# Fitting a nanobody to a bacterial Se/S carrier-like protein

Burying a hydrophobic patch is harder when charged groups surround it, because a binder that strips water from those groups must offer them something in return. That is the problem posed by this site on a bacterial protein annotated as a putative Se/S carrier protein-like domain-containing protein. None of the binders described here has been made or assayed, and all structures and binding effects are computed.

The target sequence is: MRYIATFYSHFGAIRFKNEAHSSVTSIELMPVPRNLSSSCGTCARFEAPDDYTYQCDESGEVEQVVRETDNGFEQIYSST

The starting nanobody (VHH) is: QVQLQESGGGLVQAGGSLRLSCAASGTTARVLADGWYRQAPGKQREWVAGIFSDGSTYYADFVKGRFTISRDNAKNTVFLQMNSLKPEDTAVYYCNRAIRLGGLFLSPWGKGTQVTVSS

Predicted complex (target, then binder):
Amino acid sequence: MRYIATFYSHFGAIRFKNEAHSSVTSIELMPVPRNLSSSCGTCARFEAPDDYTYQCDESGEVEQVVRETDNGFEQIYSST
Amino acid sequence: QVQLQESGGGLVQAGGSLRLSCAASGTTARVLADGWYRQAPGKQREWVAGIFSDGSTYYADFVKGRFTISRDNAKNTVFLQMNSLKPEDTAVYYCNRAIRLGGLFLSPWGKGTQVTVSS
């Protein structure tokens, strides 16, 4: 399954990429897609198992995590 | 408000070294991370190195062990030690700080310092 994480700042994206769990593969920092709301213009796109869940960290830098679907995005985590 | 001031840039021969400093002043907001970015003429600003509140450090692939980011919390100053400099490292270097003020995330920029590496 493919996922996108968005962030409040670019530092969040950098940390996410460098500290990704071993079950996360194909991680790439890229511009945020037009159909996805984000405070920071950089997001992380990655592959993970269908049962992937995101555990937030102390910084609160991850804004949301979505699963890519045929019809758009399914939100699996939101900081709000 | 938070102000960042870079210093330590200049002209250096290829193979040489420079140490950049970023002095921070202003609010006591929670600091999440500090980083160095650079922008060469006609190119987009690119990330160079970062240091996070827990002391973790990360570097762009092009650094290849030549640069070291560090922090002196007592002086509220972040450093970039640049060794084995190449002409390709010529750019304006900017520091950037990620801060959290209540529920608000801010990332102020410094004004930049020029680094020029001659062959």

Numbering runs sequentially along each chain, not by an antibody scheme. On the target, a helical stretch presents His10, Phe11, Ile14, Arg15, Asn18 and Glu19, while loops contribute Tyr8, Ser9, Ser59, Gly60 and Glu61. The nanobody meets this surface with all three CDR loops and with its framework residues Tyr37 and Trp47.

Every mutation is in the binder. Each mutant is built on, and compared with, the best design so far, called the template.

## Ala98 to Arg

Changing Ala98 to Arg in CDR3 is predicted to impair binding. The alanine rests against target Phe11, whereas the mutant cannot be placed reliably on the target. A long, charged side chain probably fits poorly where a methyl group meets an aromatic ring. The starting design remains the template.

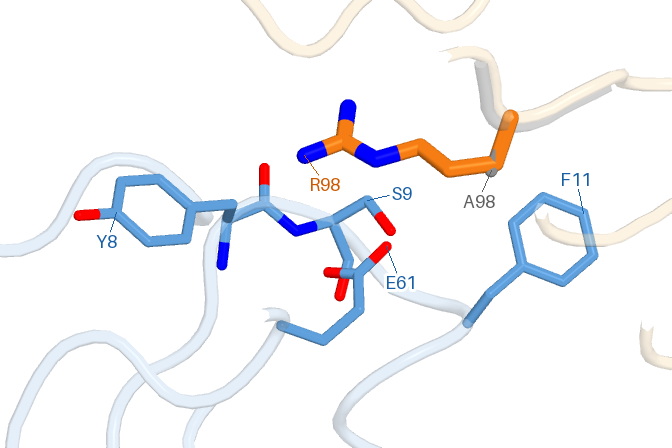
Ala98 to Arg, laid onto the earlier pose, with the old side chain gray, the new one orange and target Tyr8, Ser9, Phe11 and Glu61 blue. The close-ups each come from a single predicted structure, whose polar contacts are dashed; only those that persist from model to model count as bonds in the text.

## Asp34 to Met

Replacing Asp34 of CDR1 with Met is computed to be strongly unfavorable. The aspartate only grazes target Phe11, and the mutant has no dependable binding pose. Methionine would ordinarily suit an aromatic neighbor, so its extra length may be the difficulty. Asp34 stays.

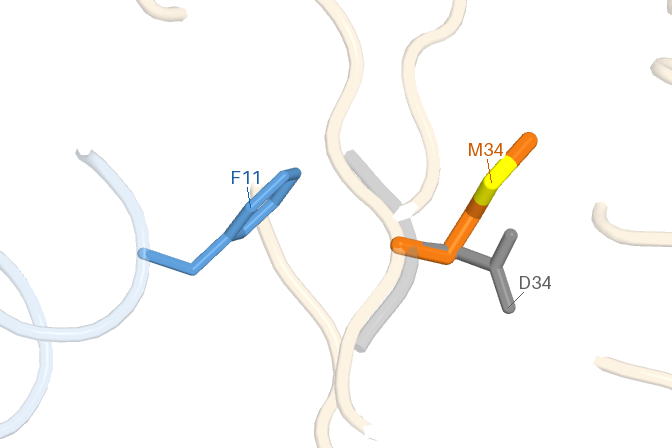
Asp34 to Met, overlaid on the earlier pose beside target Phe11.

## Phe52 to Pro

Phe52 to Pro, in CDR2, is predicted to be highly deleterious. The phenylalanine lies across target Phe11, Ile14 and Arg15, and without it the complex is not modelled convincingly. Proline offers far less surface and also constrains the backbone, either of which could matter. The template is unchanged.

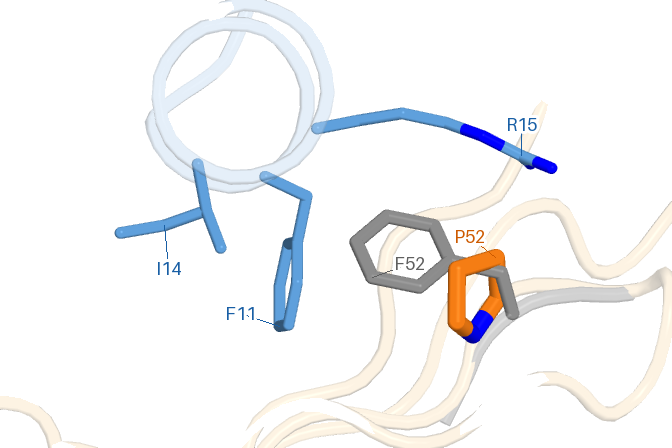
Phe52 to Pro, overlaid on the earlier pose with target Phe11, Ile14 and Arg15.

## Tyr58 to Asp and Asn96 to Gly

Together, Tyr58 to Asp in CDR2 and Asn96 to Gly in CDR3 are predicted to impair binding severely. Tyr58 lies against target Asn18 and Glu19 and hydrogen-bonds to the latter, while Asn96 touches target Phe11. The mutant's placement is uncertain. Aspartate could repel that glutamate and glycine could leave a gap, but their effects cannot be separated. Neither is kept.

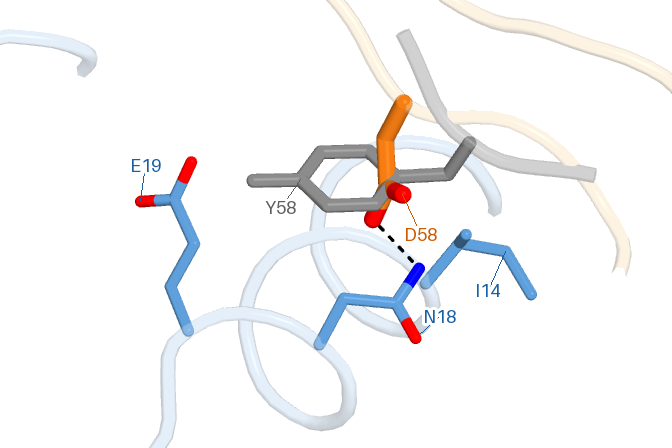
Tyr58 to Asp, shown with target Ile14, Asn18 and Glu19.

## Arg100 to Gly

Mutating Arg100 of CDR3 to Gly is computed to be unfavorable. The arginine hydrogen-bonds to the backbone of target Ser59, and the mutant yields no trustworthy pose. That bond need not be the cause, since glycine also makes a loop more flexible and may unsettle CDR3. Arg100 is retained.

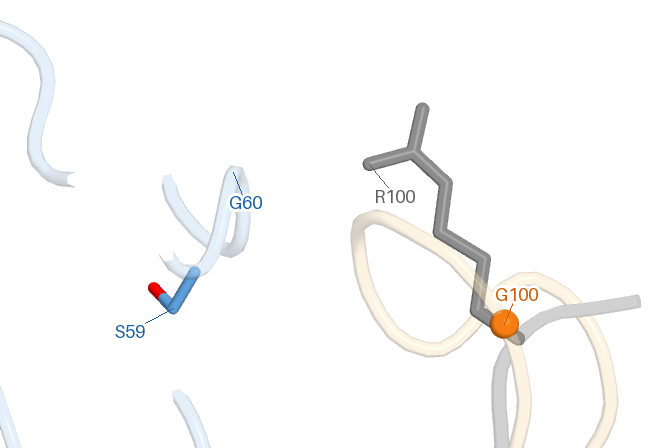
Arg100 to Gly, near target Ser59 and Gly60.

## Phe52 to Asn

Phe52 to Asn is predicted to be very deleterious. A small polar amide replaces the ring that covers target Phe11, Ile14 and Arg15, and no reliable complex emerges. Asparagine lacks proline's backbone restrictions, so the two mutants together point to lost hydrophobic coverage as the likely cause. The template keeps Phe52.

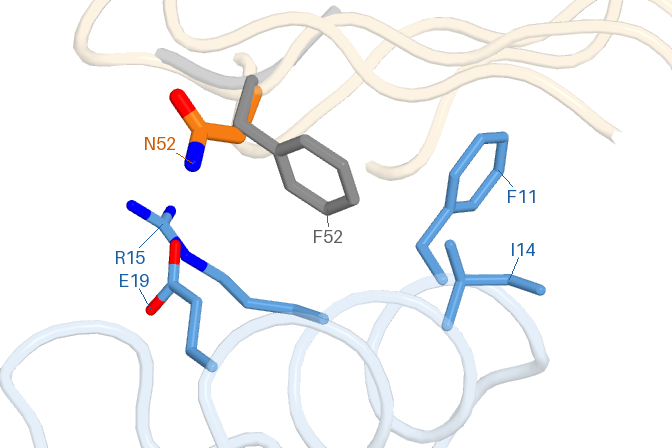
Phe52 to Asn, overlaid on the earlier pose with target Phe11, Ile14, Arg15 and Glu19.

## Ser56 to Arg

Changing Ser56 of CDR2 to Arg is predicted to improve binding. Serine hardly reaches target Arg15 and Glu19. Arginine forms a salt bridge with that glutamate, although it also brings positive charge close to the target's arginine. The attraction apparently outweighs the repulsion, and this mutant becomes the template.

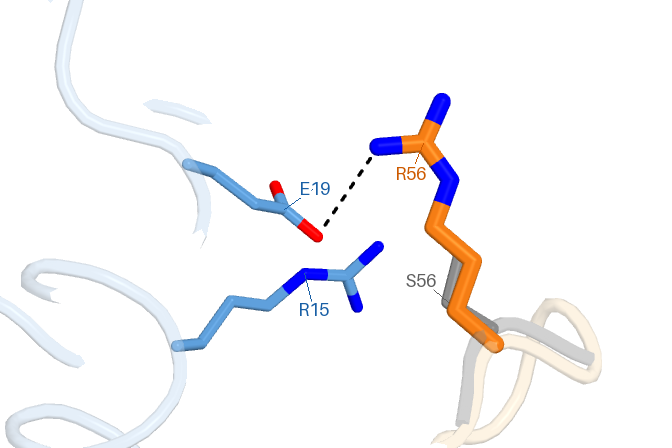
Ser56 to Arg, beside target Arg15 and Glu19.

## Asp54 to Asn

Asp54 to Asn, also in CDR2, is predicted to be beneficial. Aspartate forms a salt bridge with target Arg15, whereas asparagine rests against that residue and hydrogen-bonds to target Glu19. A neutral amide plausibly suits a spot between opposite charges, since it repels neither.

Other contacts shift too. Binder Ser53 gains a hydrogen bond to target Arg15, and binder Leu32 reaches target Gly60. Binder Arg56 loses both its salt bridge and its like-charge contact, while binder Arg100 trades its bond to target Ser59 for contact with target Tyr8. Neither arginine's earlier bond therefore seems essential. Asn54 joins the template.

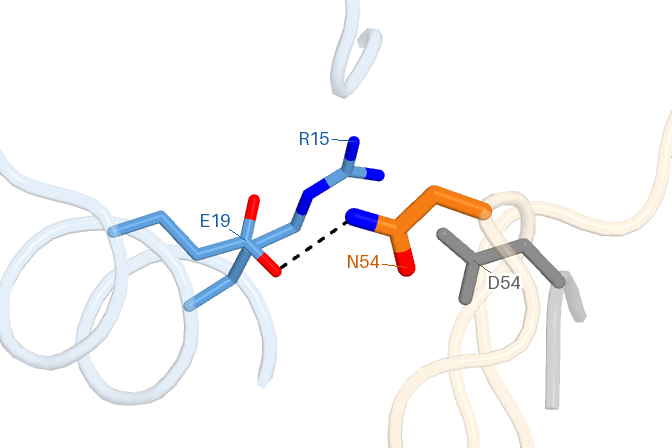
Asp54 to Asn, beside target Arg15 and Glu19.

## Asp34 to Ser and Phe105 to His

The combination of Asp34 to Ser in CDR1 and Phe105 to His in CDR3 is computed to be favorable. Ser34 skims target Phe11 as the aspartate does. Phe105 touches target Tyr8, Ser9 and Glu61, but histidine keeps only Tyr8. Binder Arg30 and Arg100 lose hydrogen bonds to the backbone of target Glu58 and Gly60, respectively, and Arg100 also leaves target Tyr8.

These contacts do not explain the gain. Removing a charge near the hydrophobic patch may help, but neither mutation can be credited alone. Both enter the template.

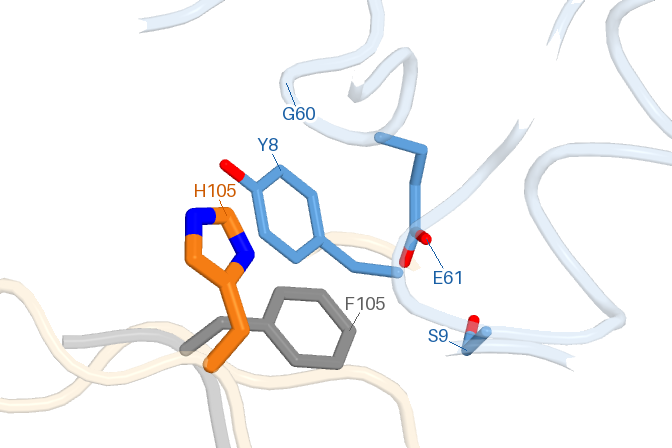
Phe105 to His, with target Tyr8, Ser9, Gly60 and Glu61.

## Asn54 to Asp and Ala98 to Glu

Pairing Asn54 to Asp with Ala98 to Glu is predicted to impair binding greatly. Asp54 regains its salt bridge with target Arg15 but now faces target Glu19 with a like charge, in place of a hydrogen bond. Glu98 still touches target Phe11 and hydrogen-bonds to target Ser9, yet sits close to target Glu61. Binder Arg56 recovers its charged contacts, while binder Leu32 leaves target Gly60 and Glu61.

Repulsion between carboxylates is a reasonable explanation, and the earlier single mutant already argues against Asp54. The pair is discarded.

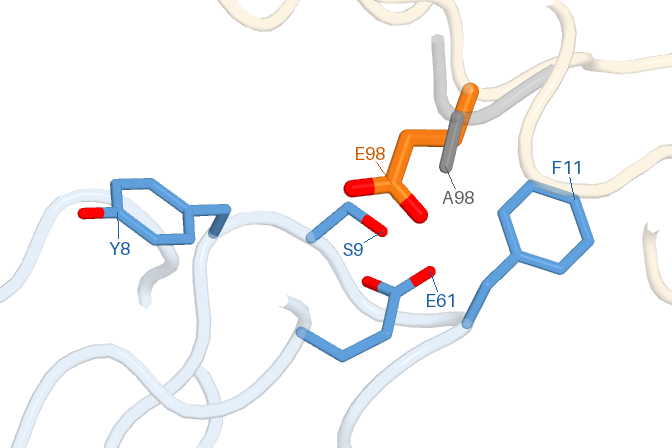
Ala98 to Glu, with target Tyr8, Ser9, Phe11 and Glu61.

## His105 to Leu

His105 to Leu is computed to be highly unfavorable. Both side chains contact target Tyr8. Binder Arg30 and Arg100 recover their hydrogen bonds to the target backbone, and binder Leu32 loses target Gly60. These changes hardly account for so large an effect, though a flat, polar ring may suit this spot better than a branched hydrocarbon. His105 stays.

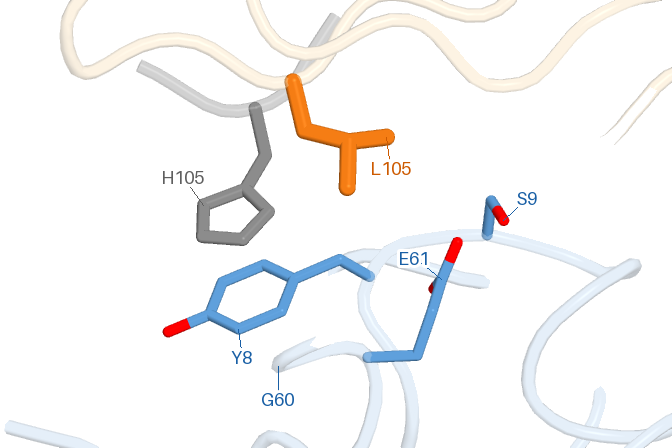
His105 to Leu, with target Tyr8, Ser9, Gly60 and Glu61.

## Gly35 to Ala and Ala98 to Val

Gly35 to Ala in CDR1, combined with Ala98 to Val, is predicted to be strongly deleterious. Ala35 presses against target Phe11, which glycine only brushes, while Val98 loses that ring and merely grazes target Tyr8 and Ser9. Binder Tyr37 switches its hydrogen bond from target His10 to the backbone of target Phe11, and binder Phe52 now touches target Ser59.

This rearrangement suggests that added bulk pushes the partners out of register, though either mutation could be responsible. The template stands.

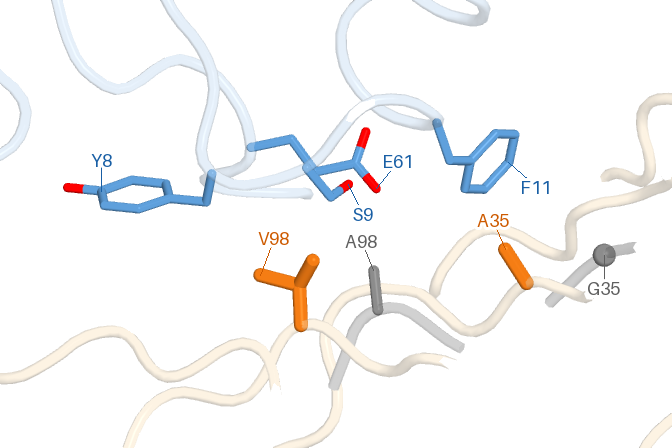
Ala98 to Val and Gly35 to Ala, with target Tyr8, Ser9, Phe11 and Glu61.

## Tyr58 to Phe and Ala98 to Ile

Making Tyr58 to Phe alongside Ala98 to Ile is predicted to impair binding sharply, and the mutant's pose is unresolved. Phenylalanine lacks the hydroxyl with which Tyr58 can bond to target Glu19, and isoleucine may crowd target Phe11 where alanine fits. Both explanations remain open, and neither mutation is adopted.

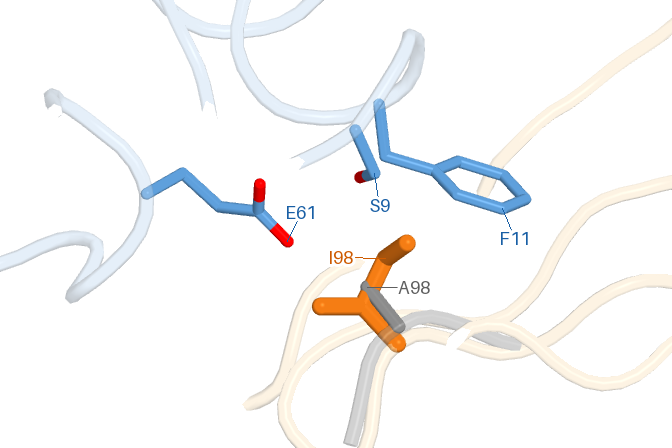
Ala98 to Ile, overlaid on the earlier pose with target Ser9, Phe11 and Glu61.

## His105 to Tyr

His105 to Tyr is computed to be unfavorable. Tyrosine keeps the contact with target Tyr8 and extends to target Ser9 and Glu61, hydrogen-bonding to both. Binder Arg100 also bonds to the backbone of target Gly60. The richer interface leaves the result unexplained, although new hydrogen bonds must always repay the cost of displacing water. The template keeps histidine.

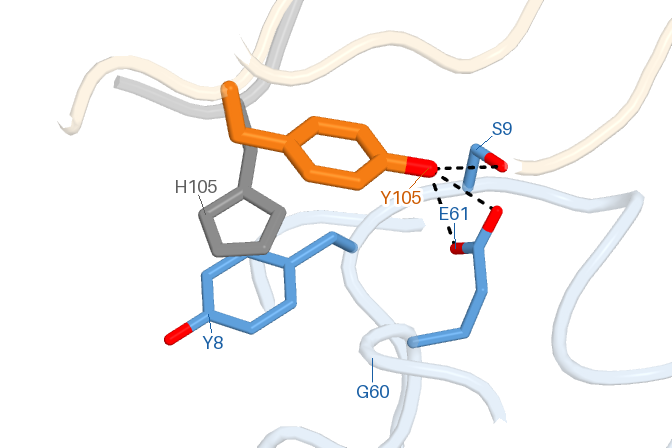
His105 to Tyr, with target Tyr8, Ser9, Gly60 and Glu61.

## Tyr58 to Phe and His105 to Phe

Introducing Tyr58 to Phe and His105 to Phe together is predicted to be severely deleterious. Phe58 still lies against target Asn18 and Glu19 but cannot hydrogen-bond to the glutamate, which pairs with binder Arg56 instead. Phe105 retains target Tyr8 and adds target Gly60. Binder Ser53 and Asn54 both lose target Arg15.

A disrupted polar network around CDR2 may be to blame, but the change in CDR3 could contribute too. Both mutations are dropped.

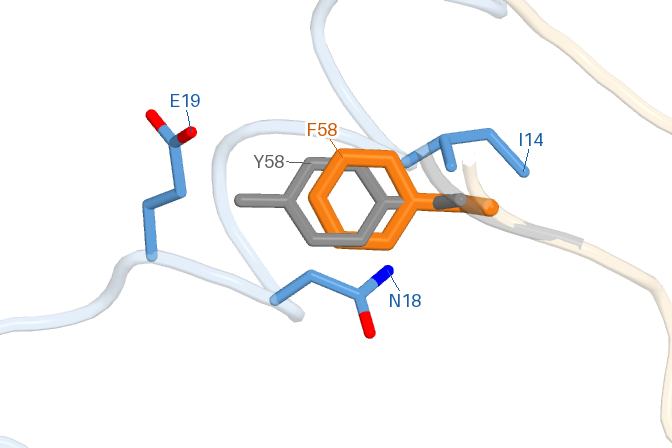
Tyr58 to Phe, with target Ile14, Asn18 and Glu19.

## Ala33 to Phe and Arg56 to Lys

Ala33 to Phe in CDR1, with Arg56 to Lys in CDR2, is computed to be very unfavorable. In the template, Ala33 sits against target Phe11 and Arg56 only skims target Glu19. The mutant has no credible pose. Lysine preserves the charge at a peripheral position, so crowding by the new ring is the likelier cause, though it is not isolated. The template is unchanged.

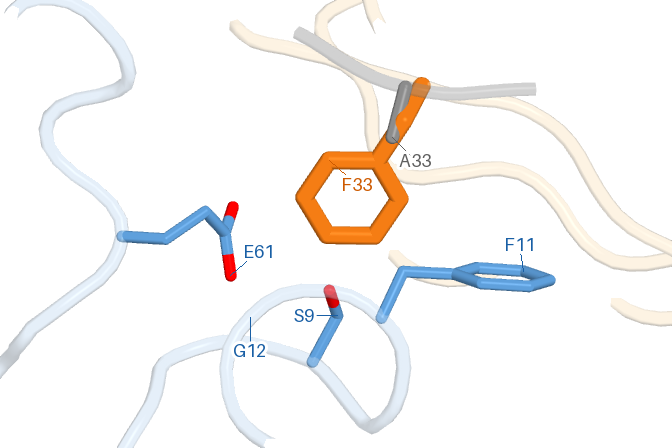
Ala33 to Phe, with target Ser9, Phe11, Gly12 and Glu61.

## Gly35 to Thr

Gly35 to Thr is predicted to impair binding drastically. Glycine makes only glancing contact with target Phe11, and with threonine the binder cannot be positioned with confidence. As in the mutant containing Ala35, there may be too little room for a side chain, or the nanobody's own fold may need glycine here. Gly35 remains.

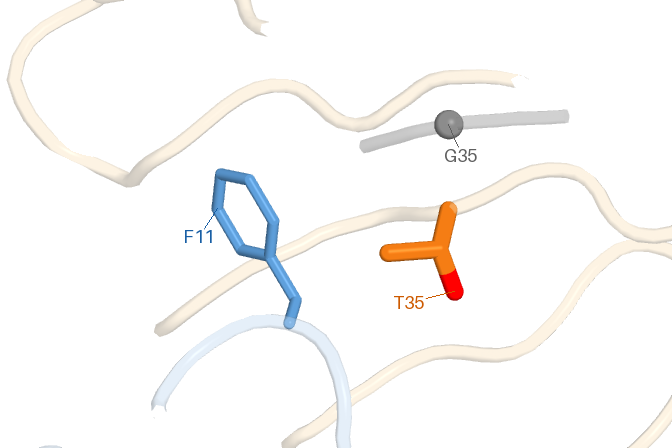
Gly35 to Thr, next to target Phe11.

## Ser53 to Arg

Replacing Ser53 of CDR2 with Arg is predicted to be highly deleterious. Serine hydrogen-bonds to target Arg15, whereas arginine finds no lasting partner. Binder Asn54 also loses its contact with target Arg15, and binder Leu32 loses target Gly60. A small hydrogen-bond acceptor presumably suits the target's positive charge better than another long cation. Ser53 is kept.

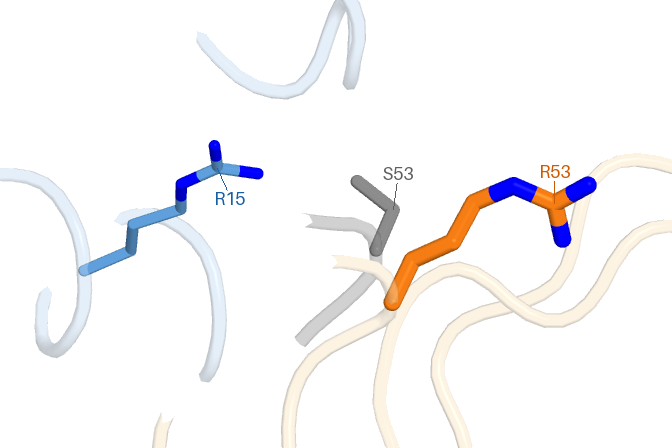
Ser53 to Arg, next to target Arg15.

## Leu32 to Thr

Leu32 to Thr, in CDR1, is computed to be unfavorable. Leucine lies along target Gly60 and Glu61, and threonine exchanges that packing for a hydrogen bond to the glutamate. The bond probably does not make up for the lost nonpolar surface, so the template retains Leu32.

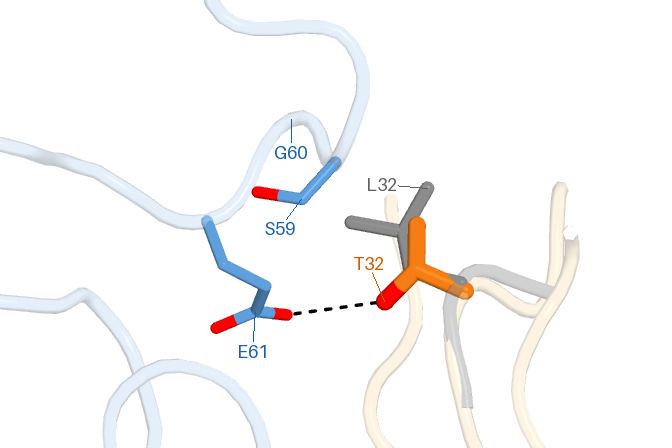
Leu32 to Thr, with target Ser59, Gly60 and Glu61.

## What this target wants from a binder

The best design carries Asp34 to Ser, Asp54 to Asn, Ser56 to Arg and Phe105 to His. Its interface is modelled with confidence, and it is predicted to bind far better than the starting nanobody.

Its sequence is: QVQLQESGGGLVQAGGSLRLSCAASGTTARVLASGWYRQAPGKQREWVAGIFSNGRTYYADFVKGRFTISRDNAKNTVFLQMNSLKPEDTAVYYCNRAIRLGGLHLSPWGKGTQVTVSS

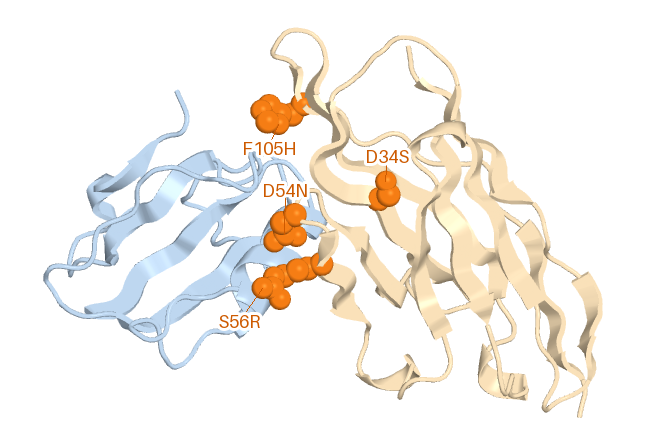
The final complex, with the target pale blue, the binder pale orange and the side chains that differ from the start as orange spheres.

Over the hydrophobic patch, the predictions favor a large aromatic at binder position 52, covering target Phe11, Ile14 and Arg15. Framework Tyr37 and Trp47 complete this core, contacting target His10 as well, although neither is varied here. Around target Phe11, binder Ala33, Ser34, Gly35, Asn96 and Ala98 are all compact. Every mutant that enlarges position 33, 34, 35 or 98 fares worse, though several carry another mutation.

At target Arg15 and Glu19, the predictions favor neutral hydrogen-bonding partners: binder Ser53, Asn54 and Tyr58, with the evidence for the tyrosine coming only from paired mutations. Arginine is preferred to serine at binder position 56, even though its salt bridge does not persist. Along the target's loops, the favored binder residues are a nonpolar Leu32 against Gly60 and Glu61, and His105, rather than leucine or tyrosine, against Tyr8.

The predictions argue against added bulk around target Phe11, acidic groups near target Glu19 or Glu61, arginine at binder position 53 and glycine at binder position 100. Extra hydrogen bonds or salt bridges alone are a poor guide at this site, since several mutants gain them and are still computed to bind less well.